Q: The target is an ArsR/SmtB family transcription factor from Microbacterium: MPGFVPTPLGENVEAAIDILGNRIRVAILGYLQAHGPALRGEIATALGLVPGTVSSQLGVLLDAGVITTDPPAEQIRPGSRVRYVAVPERIDHLYLTLGQALGVTVDR

The starting design is an 83-residue minibinder: SNPIAVSLLEGVDAIRDHVIAEGRKYNLSFNQKMGIWAVLENKLDAVARRDLAAGKISKEEKEQFDDRVDAARIQVVIDHQNQ

Computed backbone of the complex, before any changes:
């Protein structure tokens, strides 16, 4: 398919694919929704992942606003004990966006 | 204070400073910054785990290292969002 440039799917759909189209990010989100706020080490142990992999993906999820921290990011100091918290409203939005793009009837 | 443990904490701060500086120098995307972070964290964590296993740092000192990693990476996130 040389020279093929597909029509963009729209900003919201592209964001949903980018964020949810990664096995590790989905696994992290599922863990947090099932177990509540968690330390990075707890996530890494539960999923069998090396530290840098978990750290980089948590960073991506934080930057996207799909997870947040406790304490809030602005209050974190060098000695802080940071727990990651799923943002269910943001996750729901990404899921529904994919469903609408796929033409799936979603219960909302 | 344990100088080995202090050196590990300083190493975390150095990773943070390096990723921020490289990001500004080369106008890196956030994903690129997290890629560099992951490589450097894995290397330093391997040293920290080796020192723990050898008894050169305590379990509490390894925990402090882990906490510093999170705090420092979040500073990279905040720095990126303020650009």
């Amino acid at each position: 398919m040389p020279g093929f440039v597909p029509t963009p799917l729209g900003e919201n759909v592209e964001a949903a694919i980018d964020i949810l189209g990664n096995r590790i990010r989905v696994a992290i989100l599922g863990y947090l929704q099932a177990h509540g706020p968690a330390l990075r080490g707890e996530i890494a142990t539960a999923l069998g992942l090396v530290p840098g992999t978990v750290s980089s993906q948590l960073g991506v999820l934080l930057d996207a606003g799909v997870i947040t921290t406790d304490p809030p990011a602005e209050q974190i100091r060098p000695g802080s004990r940071v727990r990651y918290v799923a943002v269910p409203e943001r996750i729901d939005h990404l899921y529904l966006t994919l469903g609408q793009a796929l033409g799936v009837t979603v219960d909302r | 204070s344990n100088p080995i443990a202090v050196s590990l904490l300083e190493g975390v701060d150095a990773i943070r400073d390096h990723v921020i500086a490289e990001g500004r120098k080369y106008n890196l995307s956030f994903n690129q910054k997290m890629g560099i972070w992951a490589v450097l964290e894995n290397k330093l964590d391997a040293v920290a785990r080796r020192d723990l296993a050898a008894g050169k740092i305590s379990k509490e000192e390894k925990e402090q290292f882990d906490d510093r990693v999170d705090a420092a990476r979040i500073q990279v996130v905040i720095d990126h969002q303020n650009q």

How does it sit?

A: Its second helix lies along the target's helical stretch from P51 to D63. Its third reaches target R40, Y84 and the loop from I76 to V82. All structures and binding effects here are computed, not measured.

Q: The first candidate is D66E/D70Q. Binder D66 hydrogen-bonds through its backbone to target R40, while D70 salt-bridges R40 and contacts target V82 and Y84. What happens?

A: It is a far poorer predicted binder. Q70 still hydrogen-bonds to target Y84, but the salt bridge disappears and E66 only grazes R40. Losing that charge pair may be responsible, though neither mutation is isolated.

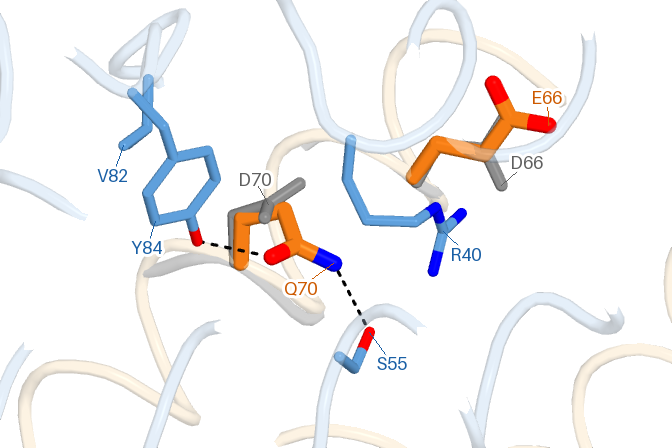
D66E/D70Q by target R40, S55, V82 and Y84, with old side chains gray, new ones orange and target residues blue. Here and below, any dashes link polar atoms that lie close in one sampled model; the text follows the consensus of the predictions, so the two can differ.

Q: What about I74D? The isoleucine rests against target A73, I76 and V82.

A: This is predicted to weaken binding greatly. Aspartate retains only the I76 contact, and its charge probably suits this nonpolar patch poorly.

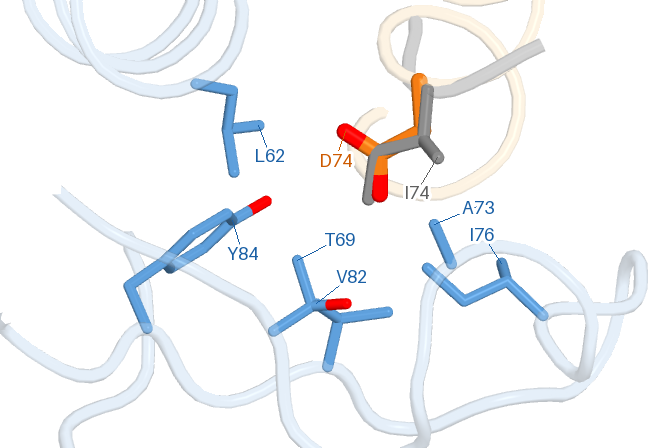
I74D among target A73, I76 and V82.

Q: And F30M, replacing a ring that lies on target G59, V60 and D63?

A: It is a better predicted binder and becomes the parent. Methionine touches V60 and D63, binder M34 and V77 reach target G59, and binder N31 hydrogen-bonds to target R25. A slimmer side chain may let the helices settle together.

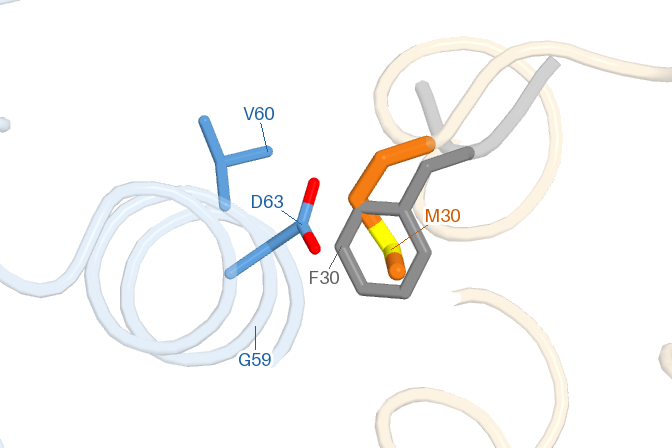
F30M beside target G59, V60 and D63.

Q: E41K/D67S changes two acids: E41 pairs with target R40 and hydrogen-bonds to target S55, and D67 pairs with target R81. What follows?

A: Predicted binding is much weaker, and the binder cannot be placed reliably. Removing two acids and adding a lysine near arginines plausibly spoils the charge match.

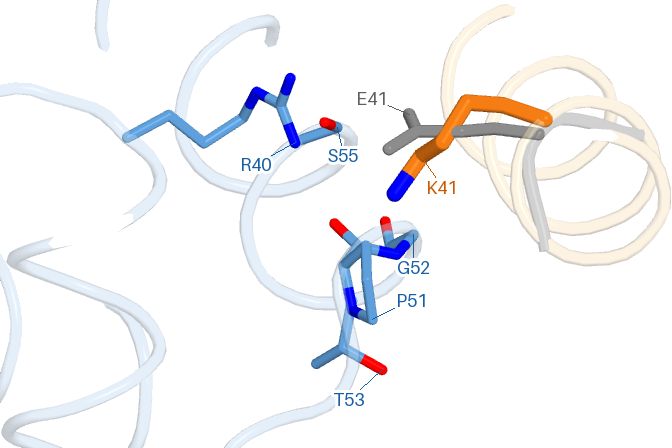
E41K overlaid on the parent's pose, near target R40, G52 and S55.

Q: How does E41M/I74M fare? E41 has those same partners, and I74 now touches target L62, I76 and V82.

A: Predicted binding is about unchanged. M41 has no stable partner, while M74 meets target L62, T69, A73 and I76. The glutamate seems dispensable, unless new contacts offset its loss.

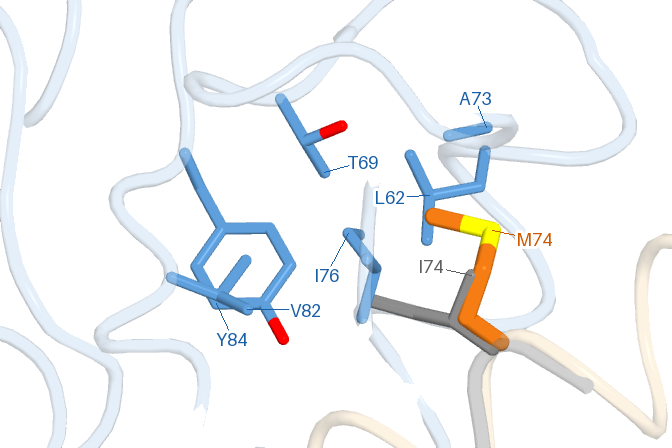
I74M among target L62, T69, A73 and I76.

Q: What does M30Y do, where methionine contacts target V60 and D63?

A: It makes a much poorer predicted binder. Tyrosine hydrogen-bonds to the backbone of target G59, but binder N31 loses target R25, and binder M34 loses target G59 and V60. The rigid ring seems to gain one bond at its neighbours' expense.

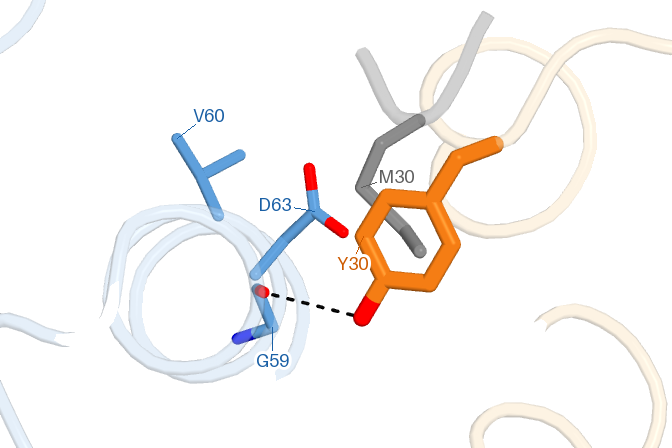
M30Y against target G59, V60 and D63.

Q: And A38K, where alanine sits on target G52?

A: Predicted binding holds level, so the parent stays. Lysine also reaches target T53, apparently to little benefit.

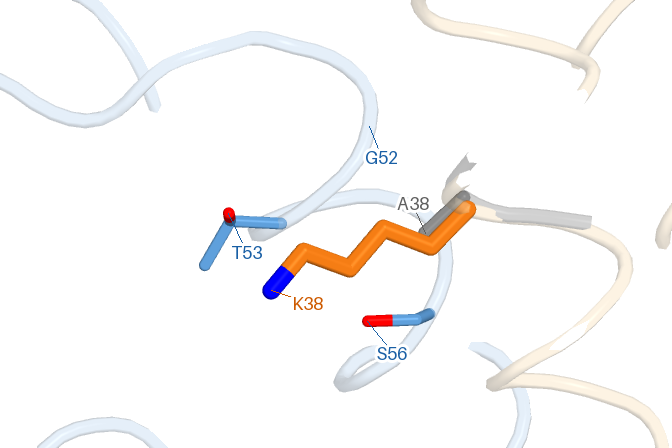
A38K near target G52, T53 and S56.

Q: What about A38K/R73L? Besides that alanine, it replaces binder R73, which hydrogen-bonds to target S55 and Y84 and lies near target R40.

A: The pair is predicted to strengthen binding, and both mutations enter the parent. L73 rests on target S55 and G59, K38 spans target G52, T53 and S56, and binder W37 gains a hydrogen bond to S55, although binder E41 loses its salt bridge. Since A38K alone is neutral, R73L probably drives the gain, perhaps by fitting better and easing repulsion from R40.

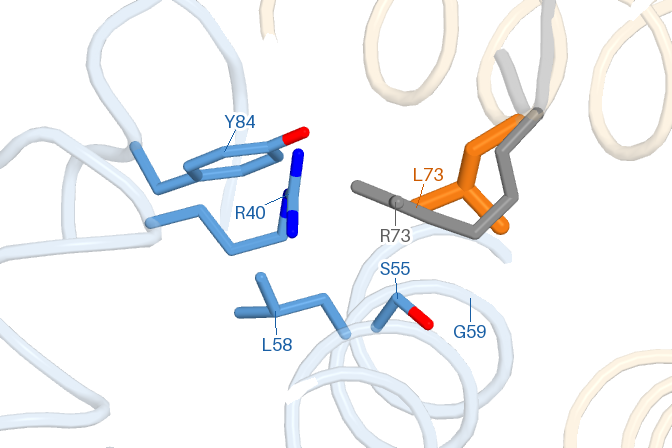
R73L amid target R40, S55, G59 and Y84.

Q: In this parent, M30 touches target G59 and D63. How does M30I compare?

A: It is a similar predicted binder. Isoleucine touches only D63, suggesting that this position need not reach G59.

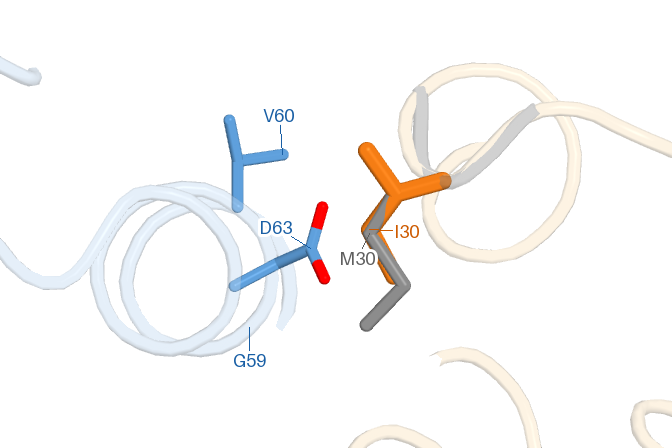
M30I beside target G59, V60 and D63.

Q: And M34W/I78G? M34 covers target S56, G59 and V60, while I78 just brushes target A73.

A: This candidate is a poorer predicted binder. Tryptophan covers the same residues, glycine has no lasting contact, and binder N31 loses target R25. Bulk at 34 may displace neighbours, or glycine may destabilize the third helix; the two effects cannot be separated.

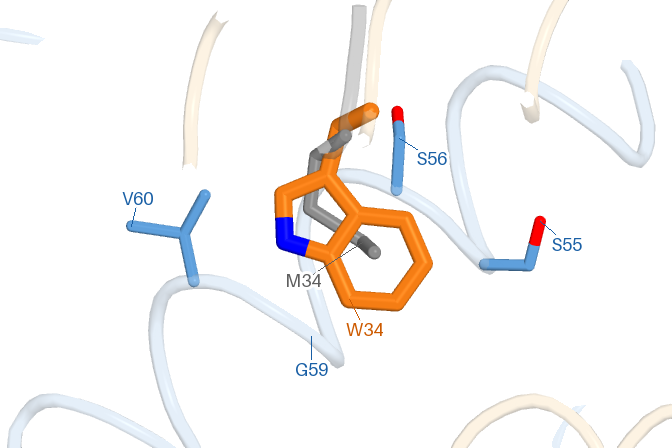
M34W over target S56, G59 and V60.

Q: Binder A71 skims target I76, R77 and P78. What comes of A71L?

A: Predicted binding hardly moves. Leucine settles against I76 and P78, but binder I74 and R68 respectively lose those contacts, so the exchange may be even.

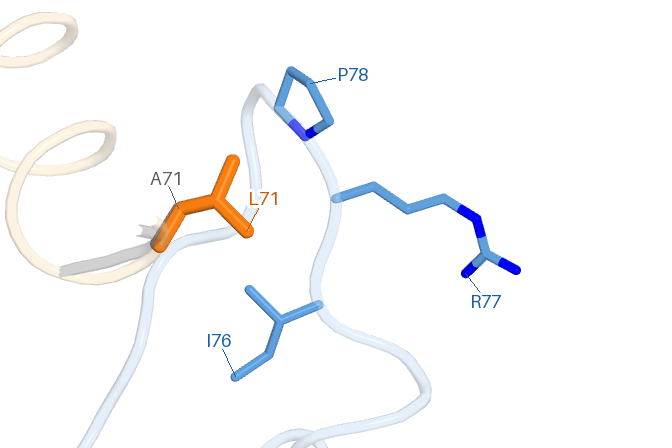
A71L by target I76, R77 and P78.

Q: What of M30L/V69L, with M30 on target G59 and D63, and V69 on target R40?

A: The prediction is much the same. L30 keeps D63 and L69 keeps R40. Binder E41 regains its salt bridge while binder W37 loses contacts, possibly cancelling out.

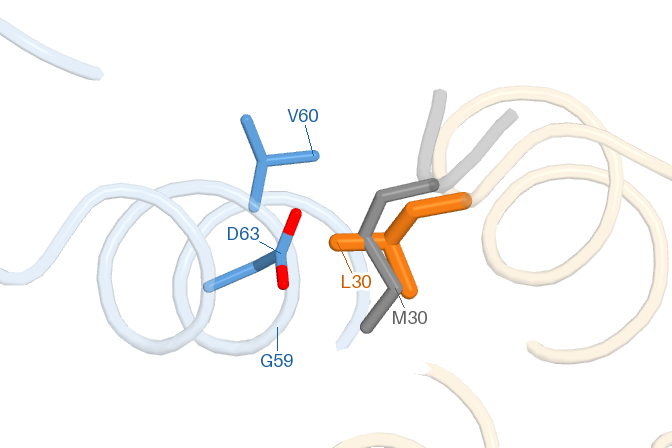
M30L near target G59, V60 and D63.

Q: Binder L73 lies against target S55 and G59. What does L73E do?

A: It is predicted to weaken binding. Glutamate hydrogen-bonds to S55 and the G59 backbone, but binder E41 loses its own bond to S55. Leucine outperforms both arginine and glutamate, so this site probably prefers a nonpolar side chain to either charge.

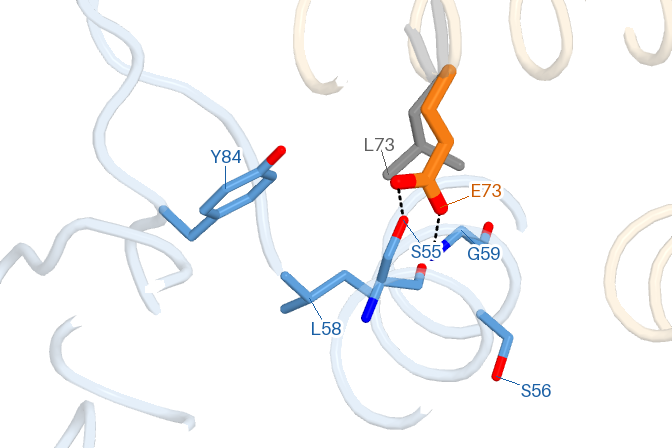
L73E beside target S55 and G59.

Q: And W37H/I78M? W37 hydrogen-bonds to target S55 and touches target S56, while I78 grazes target A73.

A: It is a comparable predicted binder. Histidine makes no persistent contact, while methionine leans on A73 and binder E41 again pairs with target R40. Those gains may cover for the tryptophan.

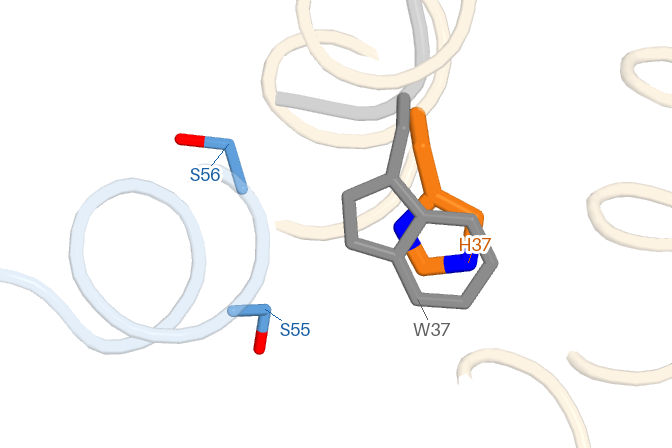
W37H by target S55 and S56.

Q: How about E41N/D66E? E41 hydrogen-bonds to target G52 and S55, and the D66 backbone to target R40.

A: Predicted binding stays about level. N41 keeps only the S55 bond, and E66 adds a salt bridge to R40. That D66E is tolerated here hints that D70Q causes the earlier drop, though the parents differ.

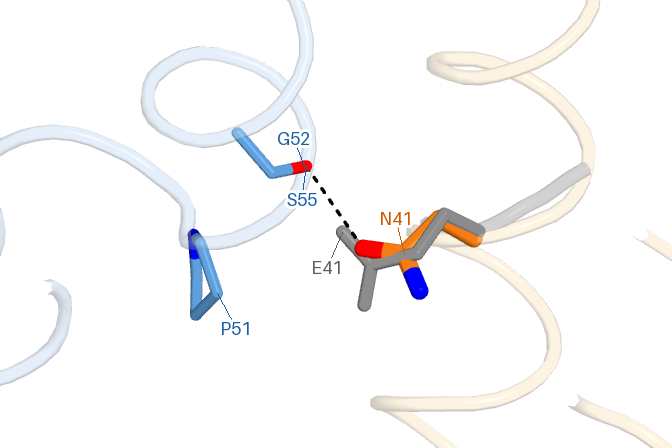
E41N near target P51, G52 and S55.

Q: What about K38Y, where lysine spans target G52, T53 and S56?

A: There is little predicted change. Tyrosine covers the same residues, though binder E41 and N42 lose hydrogen bonds to G52. This position appears permissive.

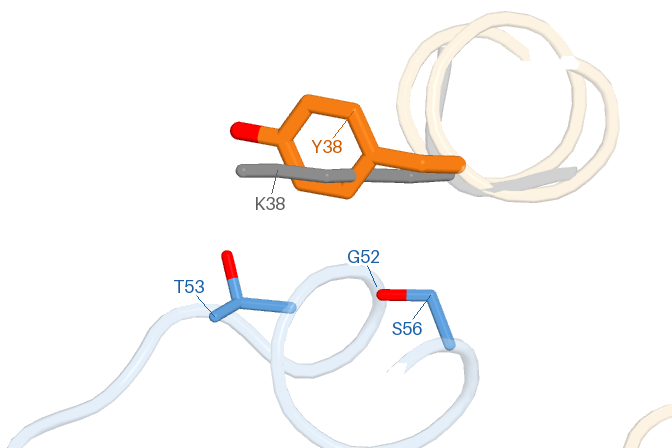
K38Y over target G52, T53 and S56.

Q: Which design is best overall?

A: The one carrying F30M/A38K/R73L, a far better predicted binder than the start, with a confidently modelled interface: SNPIAVSLLEGVDAIRDHVIAEGRKYNLSMNQKMGIWKVLENKLDAVARRDLAAGKISKEEKEQFDDRVDAALIQVVIDHQNQ

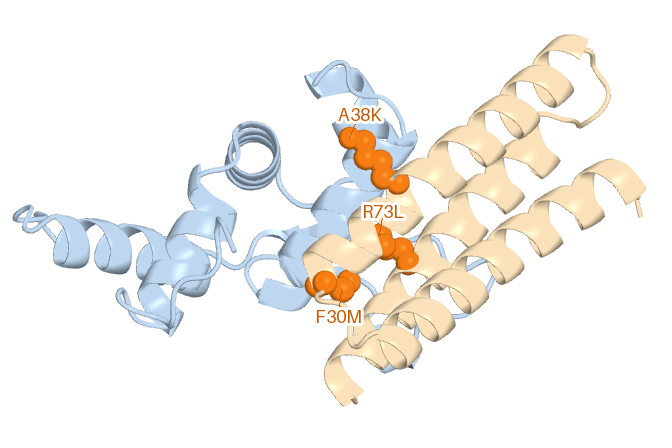
The final complex, with the target pale blue, the binder pale orange and the F30M/A38K/R73L side chains as orange spheres.

Q: What does this target want from a binder?

A: Along the target's S55 to D63 stretch, the predictions favor nonpolar side chains of moderate size: methionine, leucine or isoleucine at binder position 30, and leucine at 73. Binder M34 and V77 lie alongside, and N31 hydrogen-bonds to target D18 and R25. Binder position 74 suits isoleucine or methionine against the patch around target I76.

They also favor keeping acids opposite the target's arginines, with binder D70 facing R40 and binder D67 facing R81, though that evidence comes from paired mutations. Binder positions 38 and 71 are more forgiving, and extra contacts there bring no clear gain.

On the binder, they disfavor aromatic rings at 30, charge at 73 and aspartate at 74. Less certainly, they argue against lysine at 41, tryptophan at 34 and glycine at 78.